# Nanobody substitutions against a Caulobacteraceae phage tail assembly protein

Target phage tail assembly protein: MAQVTLKKTIHHDGKAWTVVDFDPSLGALETFQEAVMAGGNEIKAMIELIAADGDTPIEVVRKMRQSDLEAAMAEVKQLDPLPSSTGSSPVPTGEGGEPSLPIRHTS

Starting nanobody binder, numbered sequentially: DVQLVESGGGVVQPGGSLRLSCVASGYAVSYMPMGWYRQAPGKEREKVAHILISGRTGYADSAKGRFTISRDESKNTVYLQMNSLRPEDTAAYYCRAYEMQLMRSYWGQGTLVTVSS

The predicted pose of the binder on its target:
């Protein structure tokens, strides 16, 4: 589950939104990847991802500042480092580089 | 940061084959959706193929049945096998990786493919 505190409160249908919660499915994450790789609008893809598997109406997500959308994406645990069974770097040893953000596995 | 280096381009006869390679450093290829794109002179860049984190692939209509994207995690490399090449496939081919959490695209320098008799 990902959660972001909004920098500015969003008002919609008589409710004030100060926090956005969402929990993207693996399928929603693949849909996002396909949209991005096809050259689609990345901000639109983020809005659709955040709204698809959360309690936040899409109209509220569309009012989020870009910095809050980006913060929300950074909180997606399915994109975080590997579970304990794969705790070492996934980068092949031949390059010597350190991965920025290895993908999180669900089992 | 992620760096991508393409190789394997060249001049080939119609009906020939080439394999393009994209070697990544700084991040594992199995943790990024990756793809091949091409741009012919005077045309817009277009997707040729992609491979998602799960390993699922997708292809442009022009590439289906002739081109295959694959990855080799042990070499941190993504390939594009191009068979039955046509003059219309002549373009600069670019490798792309998308880093999901930072939402950044990384592009290689491109490798030129020329299909001519």
């Amino acid at each position: 589950m990902a959660q972001v505190t909004l920098k500015k409160t969003i008002h919609h249908d008589g409710k004030a939104w100060t926090v956005v919660d969402f929990d993207p499915s693996l399928g929603a994450l693949e849909t996002f990847q396909e949209a991005v790789m096809a050259g689609g609008n990345e901000i639109k893809a983020m809005i659709e991802l955040i709204a698809a598997d959360g309690d936040t109406p899409i109209e509220v997500v569309r009012k989020m500042r870009q910095s809050d959308l980006e913060a929300a994406m950074a909180e997606v645990k399915q994109l975080d480092p590997l579970p304990s069974s794969t705790g070492s770097s996934p980068v092949p040893t031949g390059e010597g580089g350190e991965p920025s953000l290895p993908i999180r596995h669900t089992s | 940061d992620v760096q991508l280096v393409e190789s394997g381009g060249g001049v080939v006869q119609p009906g020939g084959s080439l394999r393009l390679s994209c070697v990544a450093s700084g991040y594992a290829v199995s943790y990024m959706p990756m793809g091949w794109y091409r741009q012919a002179p005077g045309k817009e860049r277009e997707k040729v193929a992609h491979i998602l984190i799960s390993g699922r692939t997708g292809y442009a209509d022009s590439a289906k049945g002739r081109f295959t994207i694959s990855r080799d995690e042990s070499k941190n490399t993504v390939y594009l096998q191009m068979n039955s090449l046509r003059p219309e496939d002549t373009a600069a081919y670019y490798c792309r990786a998308y880093e999901m959490q930072l939402m950044r695209s990384y592009w290689g320098q491109g490798t030129l493919v020329t299909v001519s008799s």

All structures and binding changes here are computational predictions, and none has been confirmed by measurement.

## p.Pro33Ser + p.Ser54Gln

How do these CDR1 and CDR2 substitutions affect binding?

Prediction: They are expected to enhance affinity and are carried forward. Binder Ser33 keeps proline's packing against target Met37, and its hydroxyl can now hydrogen-bond to target Gln33. Binder position 54 trades a hydrogen bond with target Glu30 for contact with target Leu79. The pose shifts, and either substitution could be responsible.

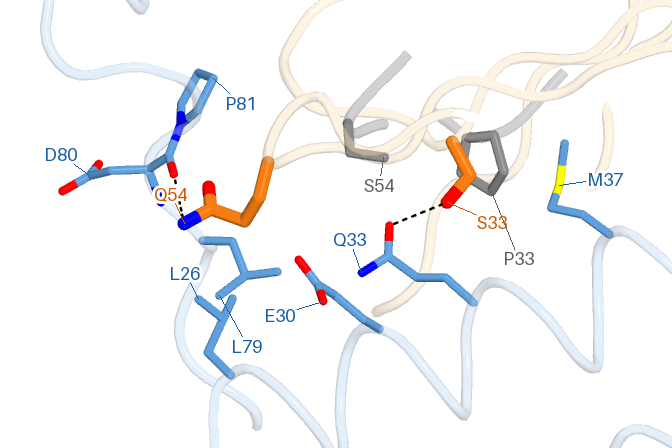
p.Pro33Ser + p.Ser54Gln near target Glu30, Gln33, Met37 and Leu79, with old side chains gray, new ones orange and target residues blue. Only one of the repeated predictions is pictured each time, with dashes for its possible hydrogen bonds; the description keeps to bonds found in a majority of the models.

## p.Tyr27Val + p.Gly35Val

What do two valines do in CDR1?

Prediction: The variant is predicted to bind far more weakly than the best design so far. Binder position 27 loses only glancing contacts. Binder Val35 packs against target Met37, while binder Arg96 loses its packing there. Added bulk at 35 may disturb the fit.

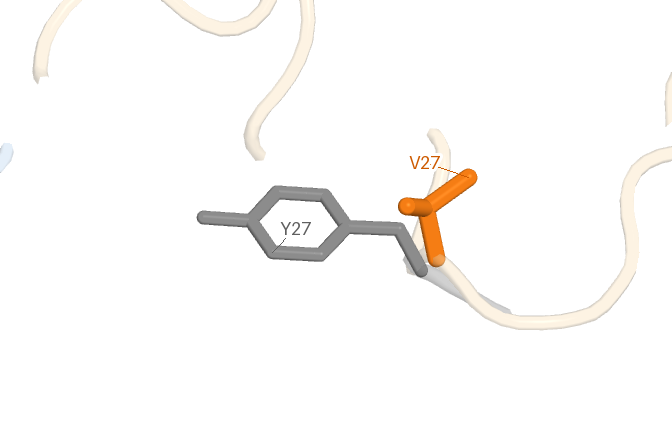
p.Tyr27Val, with the old binder overlaid on the new pose and no target residue close enough to draw.

## p.Tyr31Asn + p.Arg56Asp + p.Arg96Thr + p.Leu102Asn

What follows from changing all three CDRs this way?

Prediction: Affinity is expected to fall sharply. Binder Asp56 replaces a salt bridge to target Glu30 with a like charge, probably causing repulsion. The short binder Thr96 loses arginine's hydrogen bond to the target Val36 backbone. Binder Asn31 gives up tyrosine's packing for a backbone hydrogen bond to target Gln78, and position 102 still lacks steady contact.

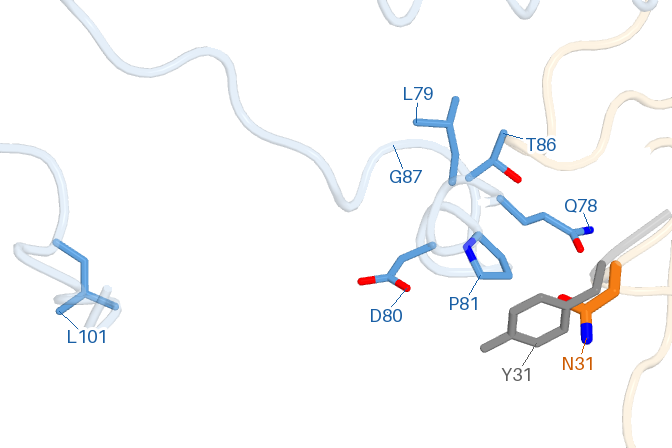
p.Tyr31Asn near target Gln78, Pro81 and Leu101.

## p.Glu99Asp

Does shortening this CDR3 acid matter?

Prediction: Affinity is expected to stay about the same, so Glu99 remains. Binder Glu99 only grazes target Gln78, whereas Asp99 forms a salt bridge with target Arg104. The contacts do not explain why this brings no gain.

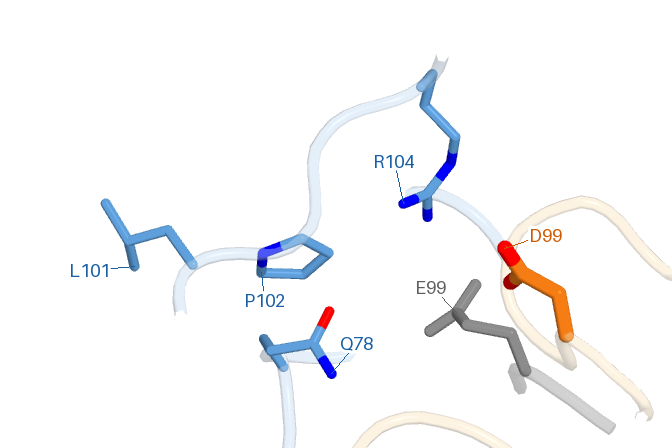
p.Glu99Asp near target Gln78 and Arg104.

## p.Tyr98Asn

What happens when a small amide replaces this CDR3 ring?

Prediction: Binding is predicted to be essentially unchanged, and Tyr98 stays. Binder Asn98 still touches target Val36 but loses target Phe32 and Glu42. Neighbors may compensate: binder Met103 now packs against both, and binder Arg96 forms a salt bridge with that glutamate.

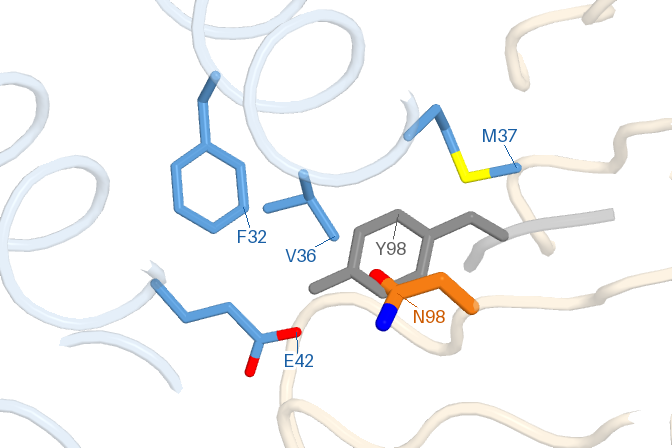
p.Tyr98Asn near target Phe32, Val36 and Glu42.

## p.Ala28His + p.Tyr98Thr + p.Leu102Arg + p.Met103Leu

How does one CDR1 substitution combine with three in CDR3?

Prediction: The set is predicted to strengthen binding and becomes the best design so far. Binder Leu103 keeps methionine's contact with target Met46 and takes over target Phe32, Val36 and Glu42, previously covered by binder Tyr98. Leucine plausibly suits this largely nonpolar patch, with the smaller Thr98 leaving it room. Binder His28 makes no steady contact, and Arg102 only brushes target Asp80. No substitution can be credited alone.

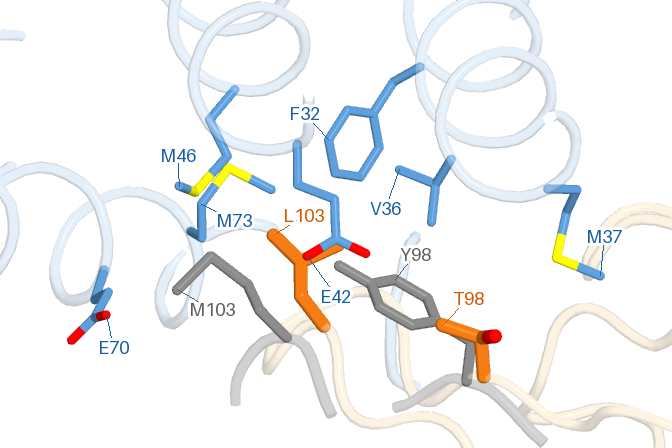
p.Tyr98Thr + p.Met103Leu near target Phe32, Val36, Glu42 and Met46.

## p.Gly35Leu + p.Arg102Asp

What about leucine in CDR1 with a charge reversal in CDR3?

Prediction: Much weaker binding is predicted, though no reliable pose emerges, so explanations are tentative. Binder Leu35 may crowd the space beside target Met37, and binder Asp102 could repel target Asp80.

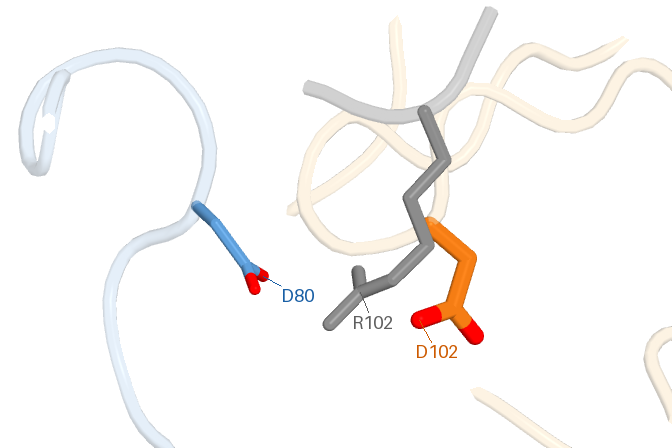
p.Arg102Asp near target Asp80, with the variant overlaid on the earlier design's pose.

## p.Tyr31Phe + p.Arg96Lys + p.Met100Tyr + p.Leu103Phe

How do these aromatic substitutions and a lysine fare in CDR1 and CDR3?

Prediction: They are expected to reduce affinity greatly. Binder Lys96 keeps the charge but loses arginine's hydrogen bonds to the target Val36 and Met37 backbone, suggesting that the guanidinium group matters. Binder Tyr100 loses contact with target Met37, binder Phe103 exchanges target Val36 for Met73, and binder Phe31 loses target Leu82. Their separate costs are unknown.

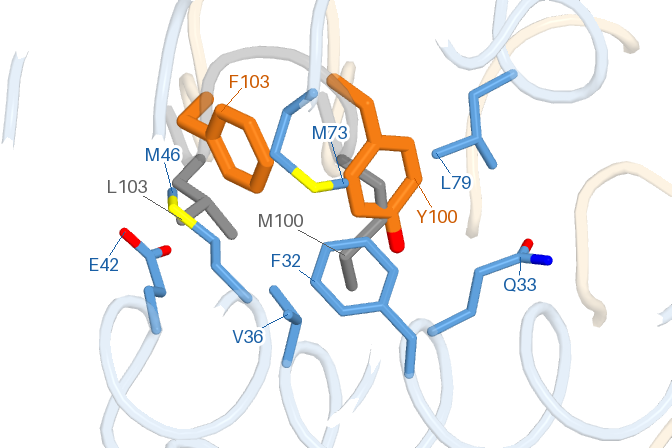
p.Met100Tyr + p.Leu103Phe near target Phe32, Val36, Met46 and Leu79.

## p.Gln54Tyr + p.Met100Val

What results from a larger CDR2 residue and a smaller CDR3 one?

Prediction: This pair is predicted to weaken binding greatly. Binder Tyr54 still packs against target Leu26 but lacks glutamine's hydrogen bonds to target Gln33 and the Gln78 backbone. Binder Val100 keeps target Phe32 and Leu79 but loses Gln33, Val36 and Met37, probably because it lacks methionine's reach.

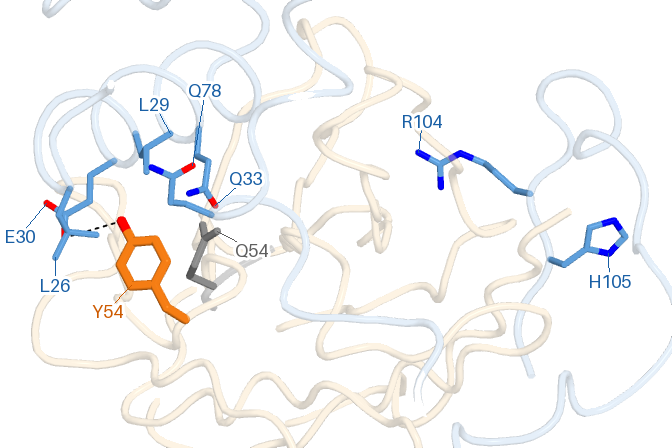
p.Gln54Tyr near target Leu26, Gln33 and Gln78.

## p.Gly26Pro + p.His50Tyr + p.Leu52Asn + p.Leu103Ile

What is the effect of these substitutions across the CDRs?

Prediction: A large drop in affinity is expected, with the pose too uncertain to interpret. Beforehand, binder His50 packs against target Met37, binder Leu52 against target Glu30, Gln33 and Glu34, and binder Leu103 against the target's Phe32 patch. Changing their shape or polarity could spoil that fit. Binder Gly26 has no steady contact, but proline could strain its loop.

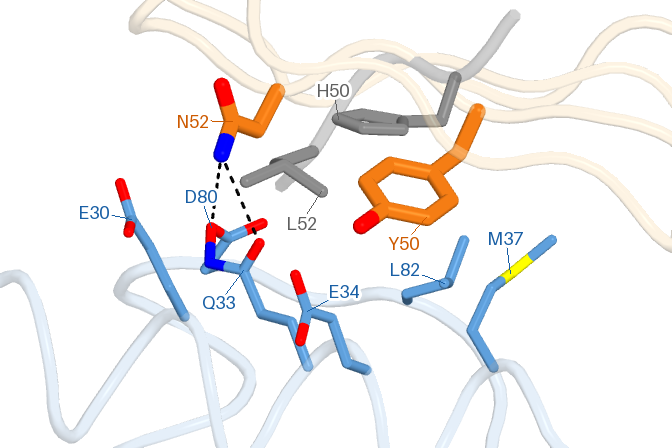
p.His50Tyr + p.Leu52Asn near target Glu30, Gln33, Glu34 and Met37.

## p.Tyr31Arg

How does a positive charge at this CDR1 position affect affinity?

Prediction: The variant is predicted to bind more tightly and becomes the best design so far. Binder Tyr31 packs against target Pro81 and Leu82. Arg31 instead forms a salt bridge with target Asp80, hydrogen-bonds to the target Pro81 backbone and lies against Pro81 and Pro83. Its long chain and charged tip seem to suit this acidic, proline-rich loop. Binder His28 also gains contact with target Pro83.

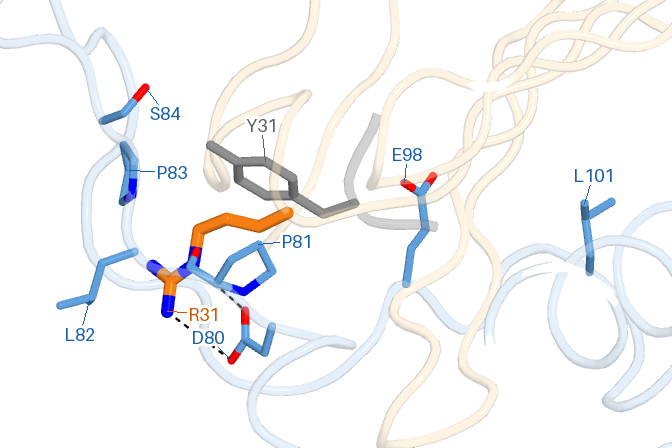
p.Tyr31Arg near target Asp80, Pro81, Leu82 and Pro83.

## p.Gln54Ser

What does restoring the original CDR2 serine do?

Prediction: It is expected to reduce affinity. Binder Ser54 regains its hydrogen bond to target Glu30 but loses glutamine's contacts with target Leu26, Gln33 and Gln78. The pose shifts, breaking binder Arg31's salt bridge. This isolated substitution supports glutamine, whose length probably lets it link two target segments.

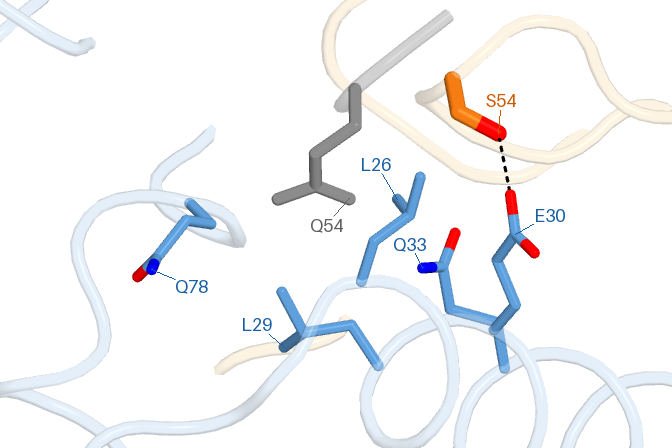
p.Gln54Ser near target Leu26, Glu30, Gln33 and Gln78.

## p.His28Pro + p.Arg31Leu

How do two nonpolar residues fare in CDR1?

Prediction: Weaker binding is predicted. Binder Leu31 still packs against target Pro81 but can supply neither arginine's salt bridge nor its side-chain hydrogen bonding. Both substituted positions also lose target Pro83, so either may contribute.

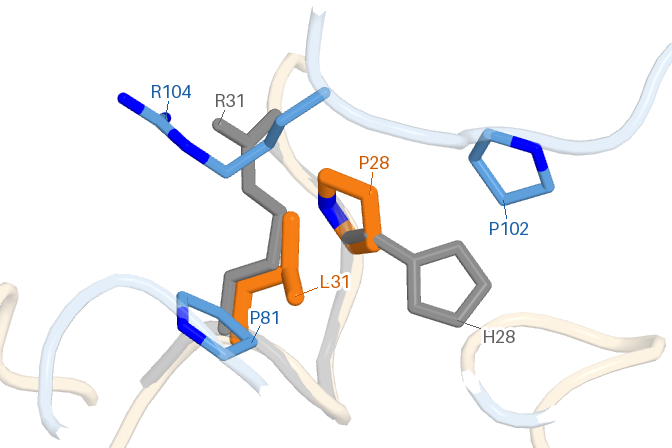
p.His28Pro + p.Arg31Leu near target Pro81, with the old binder overlaid on the new pose.

## p.Tyr27Lys

Does lysine at this CDR1 position change binding?

Prediction: Little change in affinity is expected, and Tyr27 is retained. Binder Lys27 replaces a hydrogen bond to target Asp80 with a salt bridge. Binder Arg31 already pairs with that acid, so another positive charge may add little.

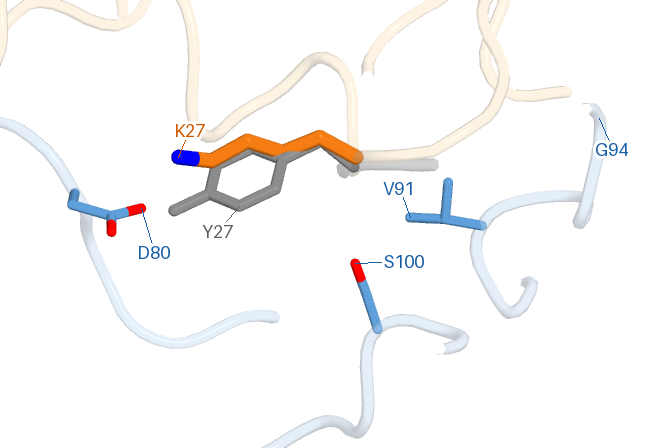
p.Tyr27Lys near target Asp80.

## p.Tyr27Trp + p.Ser33Phe + p.Arg56His + p.Gln101His

What do these ring-bearing residues do across the CDRs?

Prediction: The variant is predicted to bind much more weakly. Binder Phe33 gains packing against target Phe32 and Val36 but loses serine's hydrogen bond. Binder His56 swaps salt bridges to target Glu30 and Glu34 for a hydrogen bond to Glu30. Binder His101 loses glutamine's hydrogen bonds to the target Ala74 and Val76 backbone, and binder Trp27 loses target Asp80. The added packing apparently cannot offset these polar losses.

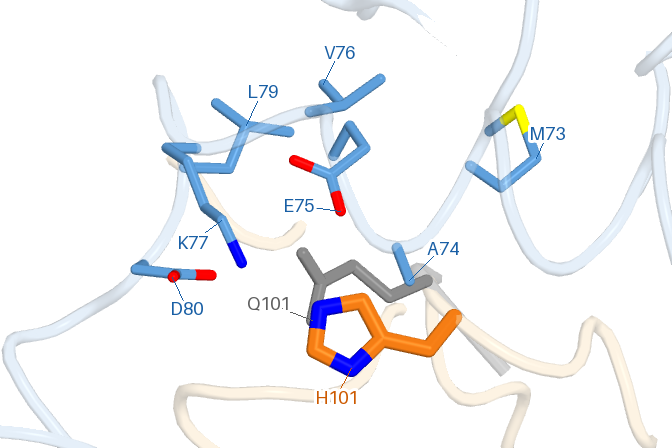
p.Gln101His near target Ala74, Val76, Leu79 and Asp80.

## p.Tyr27Phe + p.His28Asn + p.Ser30Leu + p.Arg56Lys

What happens when three CDR1 substitutions accompany lysine in CDR2?

Prediction: Binding is predicted to remain similar, and the set is not kept. Binder Lys56 preserves the salt bridge to target Glu34 and packing against Glu30, so a positive charge may suffice here. The three new CDR1 residues make no steady contact, and binder Arg31 loses its salt bridge. The contacts leave it unclear why this costs so little.

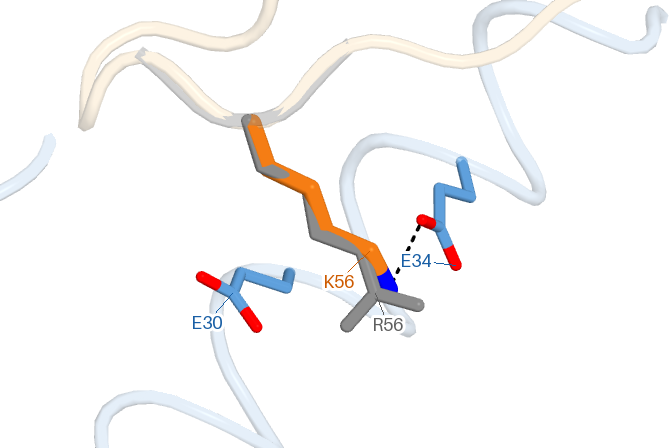
p.Arg56Lys near target Glu30 and Glu34, with the old binder overlaid on the new pose.

## p.Gly35Glu + p.Leu52Val

How does an acid in CDR1 combine with a shorter CDR2 side chain?

Prediction: The pair is expected to reduce affinity sharply, although no dependable pose is found. Binder Glu35 might force bulk and charge beside target Met37, while binder Val52 might fall short of the target helix that leucine packs against.

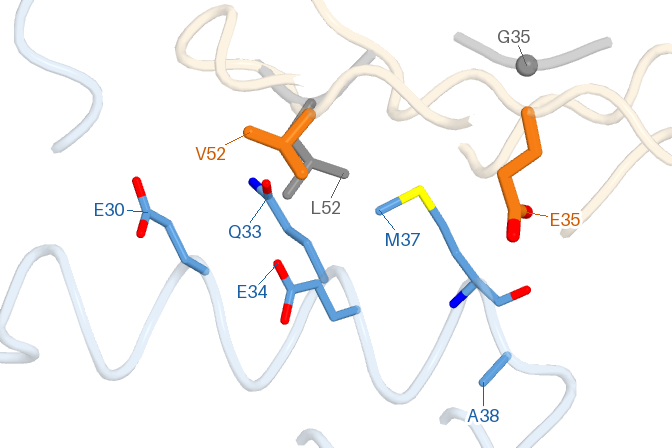
p.Gly35Glu + p.Leu52Val near target Glu30, Gln33, Glu34 and Met37.

## What the predictions favor

The best design overall carries p.Ala28His + p.Tyr31Arg + p.Pro33Ser + p.Ser54Gln + p.Tyr98Thr + p.Leu102Arg + p.Met103Leu. It has a confidently modelled interface and is predicted to bind far more tightly than the starting nanobody.

Its sequence: DVQLVESGGGVVQPGGSLRLSCVASGYHVSRMSMGWYRQAPGKEREKVAHILIQGRTGYADSAKGRFTISRDESKNTVYLQMNSLRPEDTAAYYCRATEMQRLRSYWGQGTLVTVSS

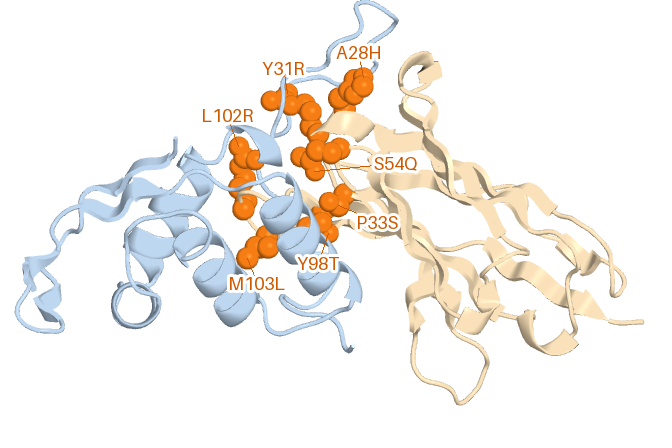
The final complex, with the target pale blue, the binder pale orange and side chains that differ from the start as orange spheres.

Single substitutions give the clearest support to binder Arg31, against the target's Asp80–Pro83 loop, and binder Gln54, linking target Gln33 and Gln78.

Evidence elsewhere comes from combined substitutions. The predictions favor nonpolar, nonaromatic binder residues against the target helices: Leu52 along Glu30 to Glu34, and Met100 and Leu103 around Phe32 and Val36. They favor hydrogen bonds from binder Ser33 to target Gln33, and from binder Arg96 and Gln101 to the target backbone. Positive charge suits binder position 56, facing target Glu30 and Glu34, and probably position 102, facing target Asp80.

Binder positions 27, 98 and 99 tolerate some change. The predictions argue against acids facing the target's acids, against shortening binder residues 52, 54, 96 or 100, and against replacing binder Gly35, although that glycine was never changed alone.